Scientist: The target is a YibL family ribosome-associated protein from Gammaproteobacteria: MSLNKELQNLNNRMDTCQRKLTAAMNRNDDLIVKQFREEIEKLHKKIQNVKHRRSTKVSNESKDVKSMAFHRVLTKQEQADMGKLKKSVKGLVVVHPMTALGRSMGLTEVTGYAPQKF

The starting minibinder is: SEKVEISEEQQEKLEDIFAVVLVESDVINFRIVAEKDGDIYIVTLYLRYKDENGIGYIPLATAYLNEDQGLN

Folding the sequences together gives this model.
């Protein structure tokens, strides 16, 4: 099972526990509240561990958009008709400025990244 | 464009392509959708979220890959 699937499973368990905690709090069931708070803390630690393992597993060589040799802002014509560009540029990855990655990279425009000049 | 089924092996490779996005954006719930347009795979990573209206998707990144490169 991939680290992403493991993370998703843990997060689903966390959501379930949080709903059960809320229900127990609403009925003033102090023993059950304590049990779910302890389980939520255990799940939180597991989630952080899996996130850490995912981060350390990331390959820098061929999968890191930031390390691609070439990048540029795409023209309005290219954005309107990506067919020509995507057929001519092998390995093109387009990053949108509204994403967390786009914001962290300081992008204000739709930007293409590729291992070859384009 | 035509939707393409993604095998478990292909899913893992596509997750590796987007690994930086997933890590840097702290993404847990996502979906990868592959479509074929001629000789090119169009692969989009979506953030999956749930709100009062149900399940929604926000595109985070798109990769344009040929058959030789995208699924190896």
């Amino acid at each position: 099972m991939s680290l992403n699937k493991e993370l998703q499973n843990l997060n689903n368990r966390m959501d379930t526990c949080q709903r059960k905690l809320t229900a127990a709090m609403n009925r003033n069931d102090d023993l059950i509240v304590k049990q779910f708070r302890e389980e939520i803390e255990k799940l939180h630690k597991k989630i952080q561990n899996v996130k850490h393992r995912r981060s350390t597993k990331v390959s820098n060589e061929s999968k890191d958009v930031k390390s691609m040799a070439f990048h540029r802002v795409l023209t309005k014509q290219e954005q309107a008709d990506m067919g020509k560009l995507k057929k001519s540029v092998k390995g093109l990855v387009v990053v949108h400025p509204m994403t967390a990655l786009g914001r962290s990279m300081g992008l204000t425009e739709v930007t293409g990244y590729a291992p070859q000049k384009f | 464009s035509e939707k393409v089924e993604i095998s478990e092996e292909q899913q893992e490779k596509l997750e590796d392509i987007f690994a930086v996005v997933l890590v840097e954006s702290d993404v847990i719930n996502f979906r990868i959708v592959a479509e074929k347009d001629g000789d090119i795979y169009i692969v989009t990573l979506y953030l999956r979220y749930k709100d009062e209206n149900g399940i929604g998707y926000i595109p985070l990144a798109t990769a344009y890959l040929n058959e030789d490169q995208g699924l190896n």

All structures and effects on binding here are computed rather than measured.

Is there any binding penalty from the binder swaps A63Y and Y64L?

Colleague: None is predicted, and no bonus either, so the starting design remains the parent sequence. In the binder's third strand, Y64 rests against target M82 and V94 and forms a backbone hydrogen bond with target L92, while A63 grazes the surface. The pose shifts and neither replacement keeps a steady contact, so the contacts don't explain the tie.

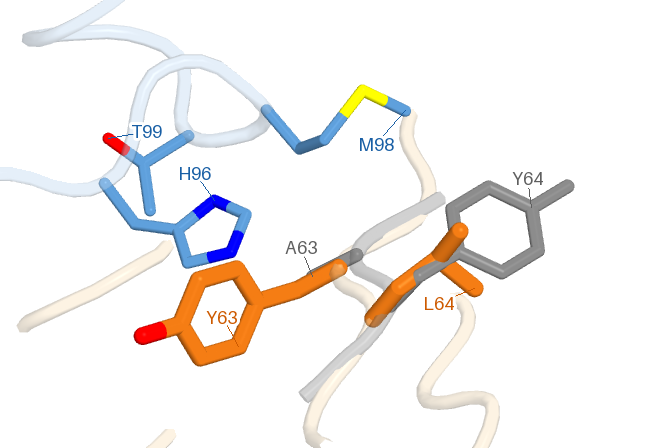
A63Y and Y64L near target H96, M98 and T99, with the old binder laid onto the new pose, old side chains gray, new ones orange and target residues blue. These views use one predicted model apiece and draw its polar contacts as dashes; the discussion ignores those that don't recur across predictions.

Scientist: Briefly, what is the expected effect of V21M with I40L?

Colleague: They are expected to enhance binding, and both enter the parent sequence. In the binder's helix, V21 reaches only target L101, whereas M21 also reaches V93 and Y113. On the second strand, L40 keeps target K86 and adds K90. Binder I17, F18 and L60 gain packing too. Flexible methionine plausibly fills a hydrophobic patch better than short valine, though neither swap is tested alone.

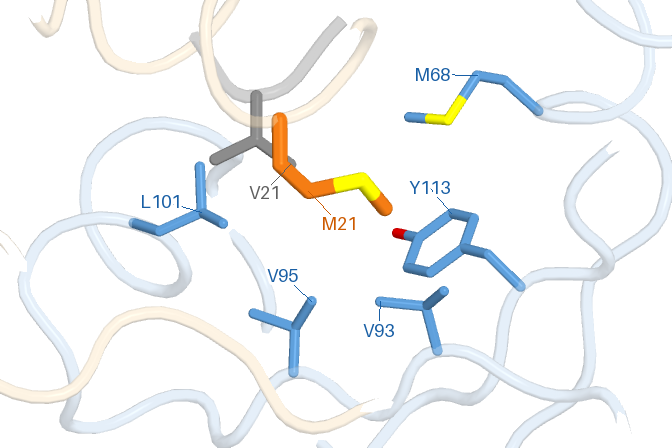
V21M among target M68, V93, V95, L101 and Y113.

Scientist: True or false: with D16Y, E24Y and L60R, the mutant no longer binds as well as the parent sequence.

Colleague: True, it is predicted to bind far less well. The binder's helix residues D16 and E24 only brush the target, while its third-strand L60 lies against target L101. The mutant has no reliable placement. Putting charged arginine against that leucine may be costly, but the bulky tyrosines could also contribute.

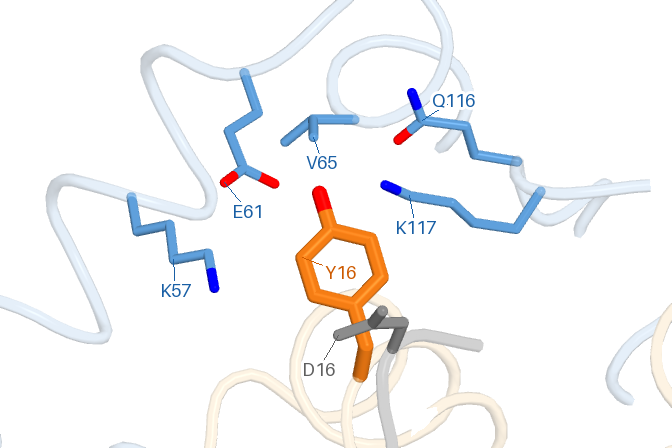
D16Y, laid onto the earlier pose, near target K57, E61, V65, Q116 and K117.

Scientist: Do F18V, A61M and T62M help or hurt?

Colleague: They hurt predicted binding badly. Binder F18 sits against target V93, A61 skims the same target strand, and T62 pairs its backbone with target V94. In the shifted pose, none of the three holds a contact, and binder M21 and D26 lose some packing. Two long methionines may disrupt the strand pairing, while valine may be too short to replace the ring.

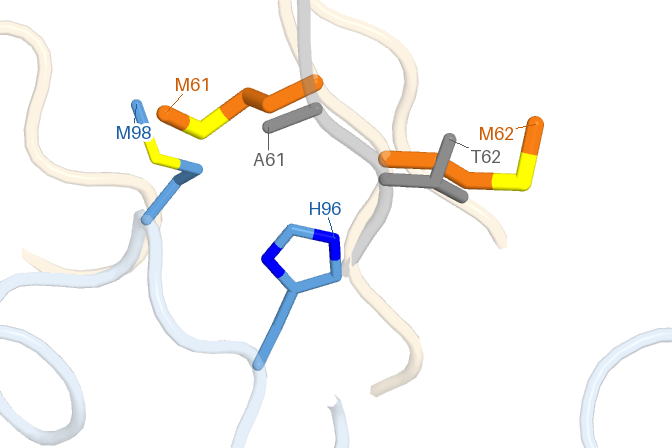
A61M and T62M near target H96 and M98, with the old binder laid onto the new pose.

Scientist: Does the mutant with V20L and R31D weaken or strengthen the association?

Colleague: It weakens the modelled association. The binder's helix residue V20 contacts target V58 and M68, but L20 meets target A100, R103 and S104 in a different pose. Binder position 31, on the first strand, has no stable contact either way. Leucine may fit poorly in the valine's space.

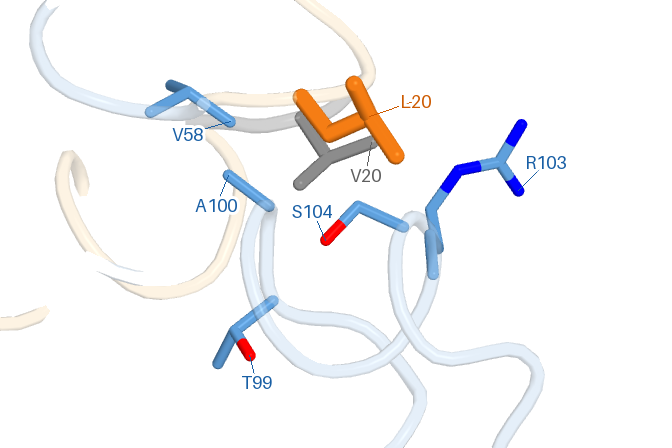
V20L with target V58, A100, R103 and S104, the old binder laid onto the new pose.

Scientist: Are E15Q, L60W and A61K bad news for binding?

Colleague: Yes, predicted binding suffers greatly. Binder Q15 retains the hydrogen bond to target N4, but the pose changes: W60 loses the leucine's contact with target L101, and K61 finds no lasting partner. Bulk and charge probably suit this hydrophobic stretch poorly.

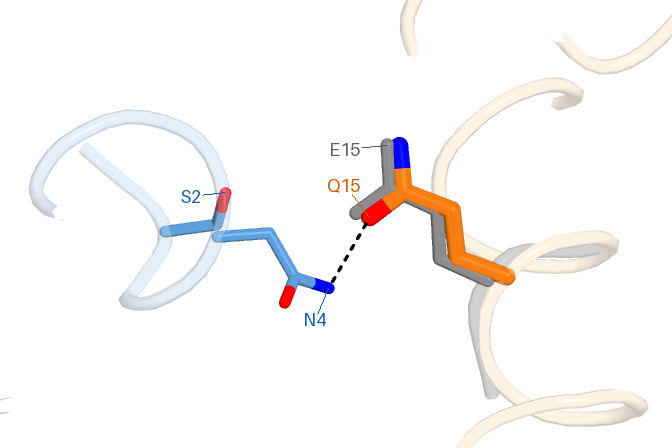
E15Q beside target S2 and N4, with the old binder laid onto the new pose.

Scientist: Any binding penalty from F18I with F30Y?

Colleague: Yes, a large predicted penalty. Binder F18 leans on target V93, and F30, in the first strand, on target N4. The mutant cannot be placed with confidence, so its contacts can't tell us whether removing one ring or adding a hydroxyl to the other matters more.

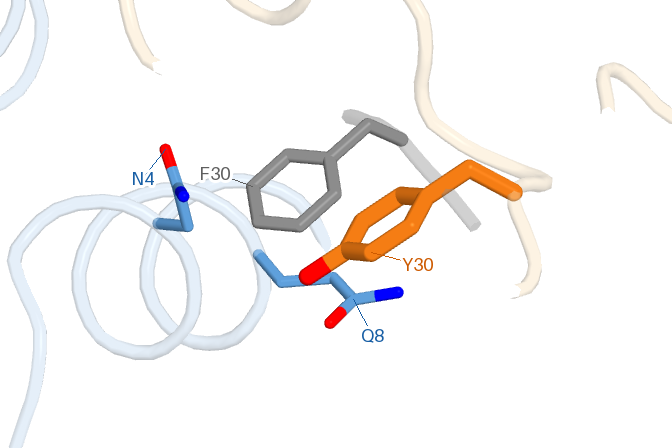
F30Y beside target N4 and Q8.

Scientist: What effect should I expect from E15Q, V27Y and L60A?

Colleague: They are expected to diminish binding sharply. Binder Q15 loses the hydrogen bond to target N4. Y27, in the loop after the helix, keeps the backbone bond to target R54, and A60 still touches target L101, but binder I28 loses its backbone bond to target Q8. The missing bonds and alanine's smaller surface could each contribute.

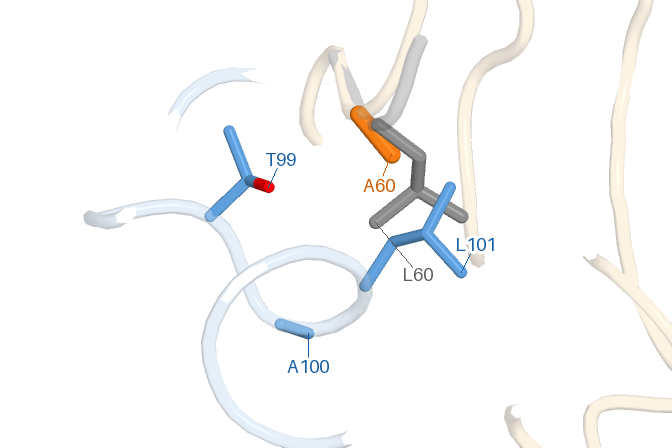
L60A beside target T99, A100 and L101.

Scientist: True or false: with S7T, R31D and L47K, binding falls below that of the parent sequence.

Colleague: False, predicted binding improves, and all three are carried forward. These positions, in a loop and the first two strands, make no persistent target contact before or after. Elsewhere, binder K13 gains target F118, and I17 gains packing with target V93 and a backbone hydrogen bond to target Y113. The effect may be indirect, through how the helix sits. R31D's presence here also hints that V20L is the liability in their earlier pairing.

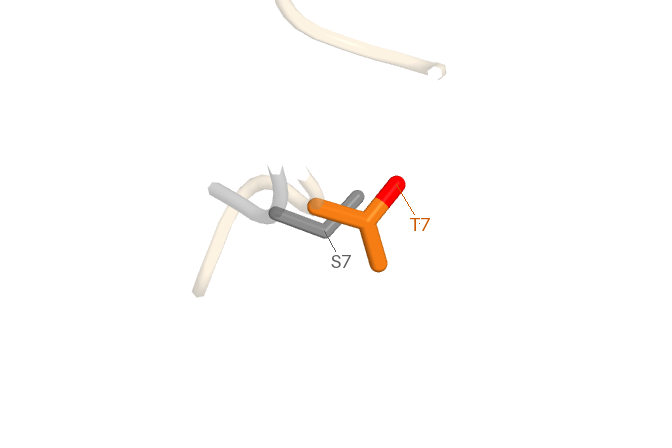
S7T, with no target residue close enough to be drawn.

Scientist: Do D26T and V27Y help or hurt?

Colleague: They hurt a great deal in the prediction. Binder D26 forms a salt bridge with target K51, which neutral threonine cannot replace. The loop also loses its backbone bonds from position 27 to target R54 and from I28 to target Q8, although binder I42 gains target K86. Both mutants containing V27Y lose the Q8 bond, so tyrosine may distort this loop.

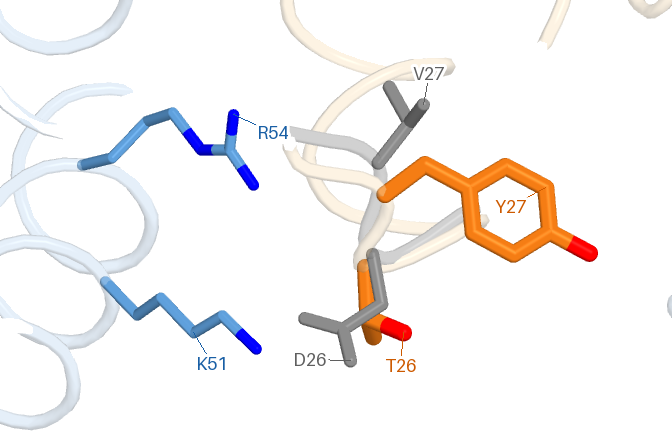
D26T and V27Y beside target K51 and R54.

Scientist: Do I28V, N29S and Y64R weaken or strengthen the association?

Colleague: They weaken the computed association severely, and the pose changes. Binder I28 nestles among target L7, Q8, N11 and K51, while the shorter valine keeps only L7 and N11. Binder position 29 stays marginal. Y64 lies against target K86, V89 and V94, with backbone bonds to G91 and L92, whereas R64 merely grazes target M98. Two separate anchors seem to be disturbed at once.

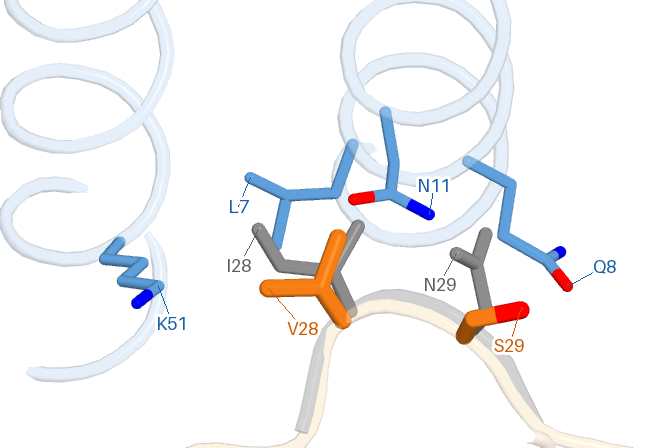
I28V and N29S near target L7, Q8, N11 and K51, with the old binder laid onto the new pose.

Scientist: Are L14M, E24R and L65I bad news?

Colleague: Yes, modelled binding suffers. Binder E24 contacts target L101 and M105, and R24 keeps only M105. Binder L65 rests on target F118 and L14 brushes it, but neither replacement holds on. Binder K13 loses F118 as well, and I17 and V20 shed some packing. Loosening the cluster around that target ring may account for part of the decline.

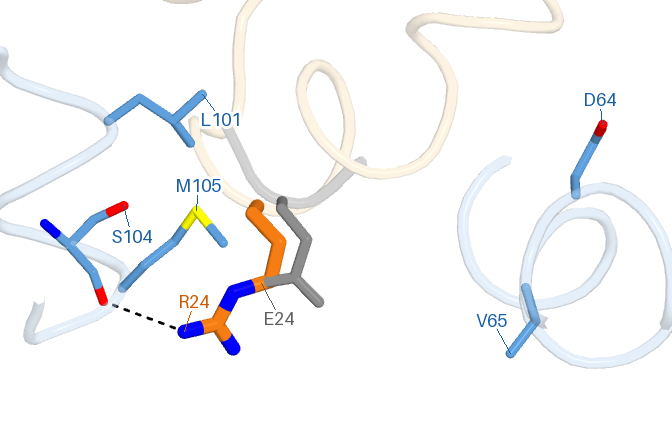
E24R near target D64, V65, L101, S104 and M105.

Scientist: Any penalty from M21V, D37S and L40I?

Colleague: Yes, a penalty is predicted. Binder M21 spans target M68, V93, V95 and L101, while valine reaches only L101. On the first strand, S37 loses the aspartate's salt bridge to target K86, though I40 touches both target K86 and K90. This fits a preference for methionine at binder position 21, but the lost charge pair could matter too.

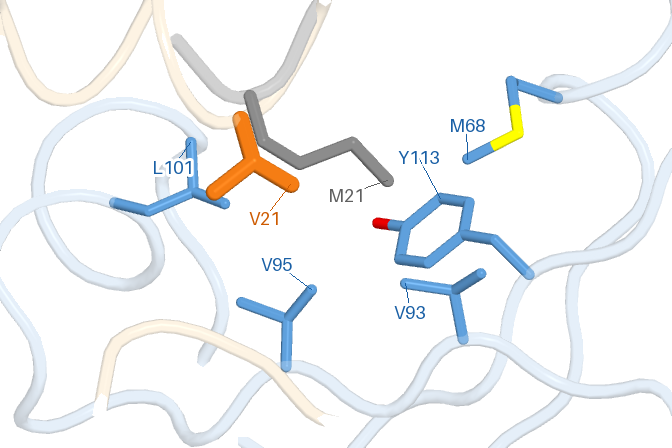
M21V among target M68, V93, V95, L101 and Y113.

Scientist: In short, what is the expected effect of I17E with E24P?

Colleague: They are expected to diminish binding greatly. Binder I17 tucks against target V93, P115 and F118, and E24 against target L101 and M105. No dependable pose emerges for the mutant. Glutamate would put a charge into a hydrophobic site, and proline, lacking a backbone amide hydrogen, may disrupt the helix here.

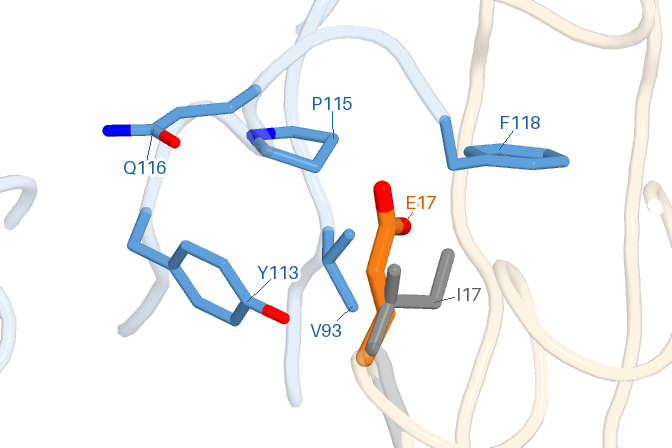
I17E, laid onto the earlier pose, near target V93, Y113, P115 and F118.

Scientist: True or false: with A19P, N66Y and Q69S, the mutant binds less well than the parent sequence.

Colleague: False, it is predicted to bind better, and it becomes the parent sequence. Binder A19 hardly reaches target V58, whereas P19 sits against V58 and K63. On the third strand, Y66 turns a glancing contact with target K90 and G91 into packing, and binder V20 gains target Y113. Against that, S69 gives up hydrogen bonds to target G91 and F118, binder E15 loses its bond to target N4, and V20 and M21 lose target K63 and M68, respectively. The new ring contacts may outweigh these losses, but no swap can be credited alone.

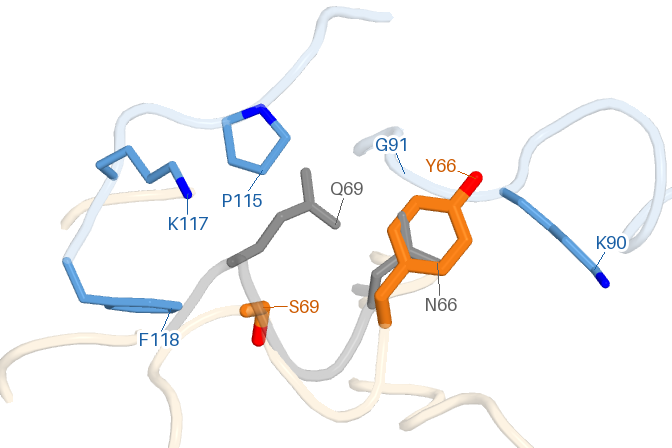
Q69S and N66Y near target K90, G91, P115, K117 and F118.

Scientist: Do V20M and T62V help or hurt?

Colleague: They hurt predicted binding. Binder M20 keeps the valine's target partners D64, V65, M68 and Y113, and V62 keeps the backbone bond to target V94. Binder P19 loses target V58, perhaps because its longer neighbour nudges the helix, but the contacts explain little here.

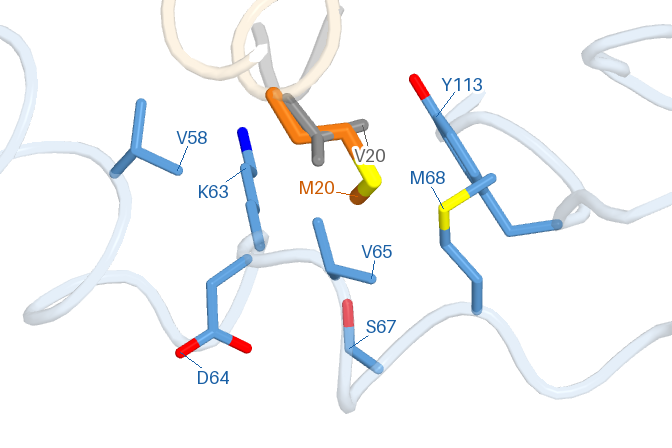
V20M among target V58, D64, V65, M68 and Y113.

Scientist: Does V23A with L71A weaken or strengthen the association?

Colleague: It greatly weakens the predicted association. Binder V23 fits against target R54, S55 and V58, which alanine scarcely reaches. L71, in the binder's tail, has only a faint contact with target F118 to lose. Binder P19 and Y66 also lose target V58 and G91, respectively. Trimming the valine seems the likelier cause, though it isn't isolated.

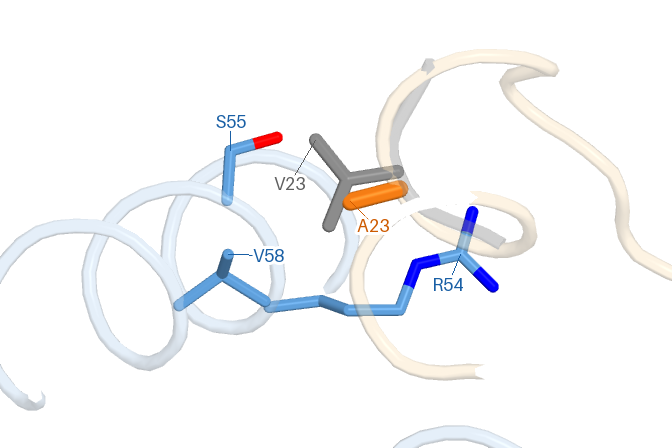
V23A beside target R54, S55 and V58.

Scientist: Which design comes out best overall?

Colleague: The one carrying S7T, A19P, V21M, R31D, I40L, L47K, N66Y and Q69S. It is predicted to bind far better than the start, with a confidently modelled interface. Its sequence is: SEKVEITEEQQEKLEDIFPVMLVESDVINFDIVAEKDGDLYIVTLYKRYKDENGIGYIPLATAYLYEDSGLN

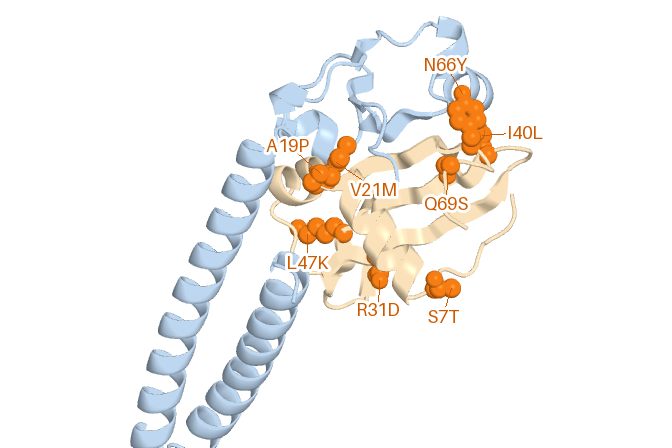
The final complex, with the target pale blue, the binder pale orange and side chains that differ from the start as orange spheres.

Scientist: What does this target want from a binder?

Colleague: The swaps come in groups, so preferences at single positions are inferences. The predictions favor a hydrophobic helix face, with binder I17, F18 and a long, flexible M21 covering the patch around target V93. Compact valines suit binder positions 20 and 23, against target M68 and V58 respectively, with P19 alongside.

In the following loop, they favor an acidic D26 opposite target K51, V27 with its backbone bonded to target R54, and the full isoleucine at 28 against target L7, Q8 and N11. Binder D37 supplies another charge pair, with target K86.

Along the third strand, they favor backbone pairing through binder T62 and Y64, leucines at 60 and 65 against target L101 and F118, and tyrosines at 64 and 66 near target V89 and K90.

They disfavor mutants that put charge at binder positions 17, 60, 61 or 64, add bulk at 20, 27 or 60 through 62, or trim the side chains at 18, 21, 23 or 28.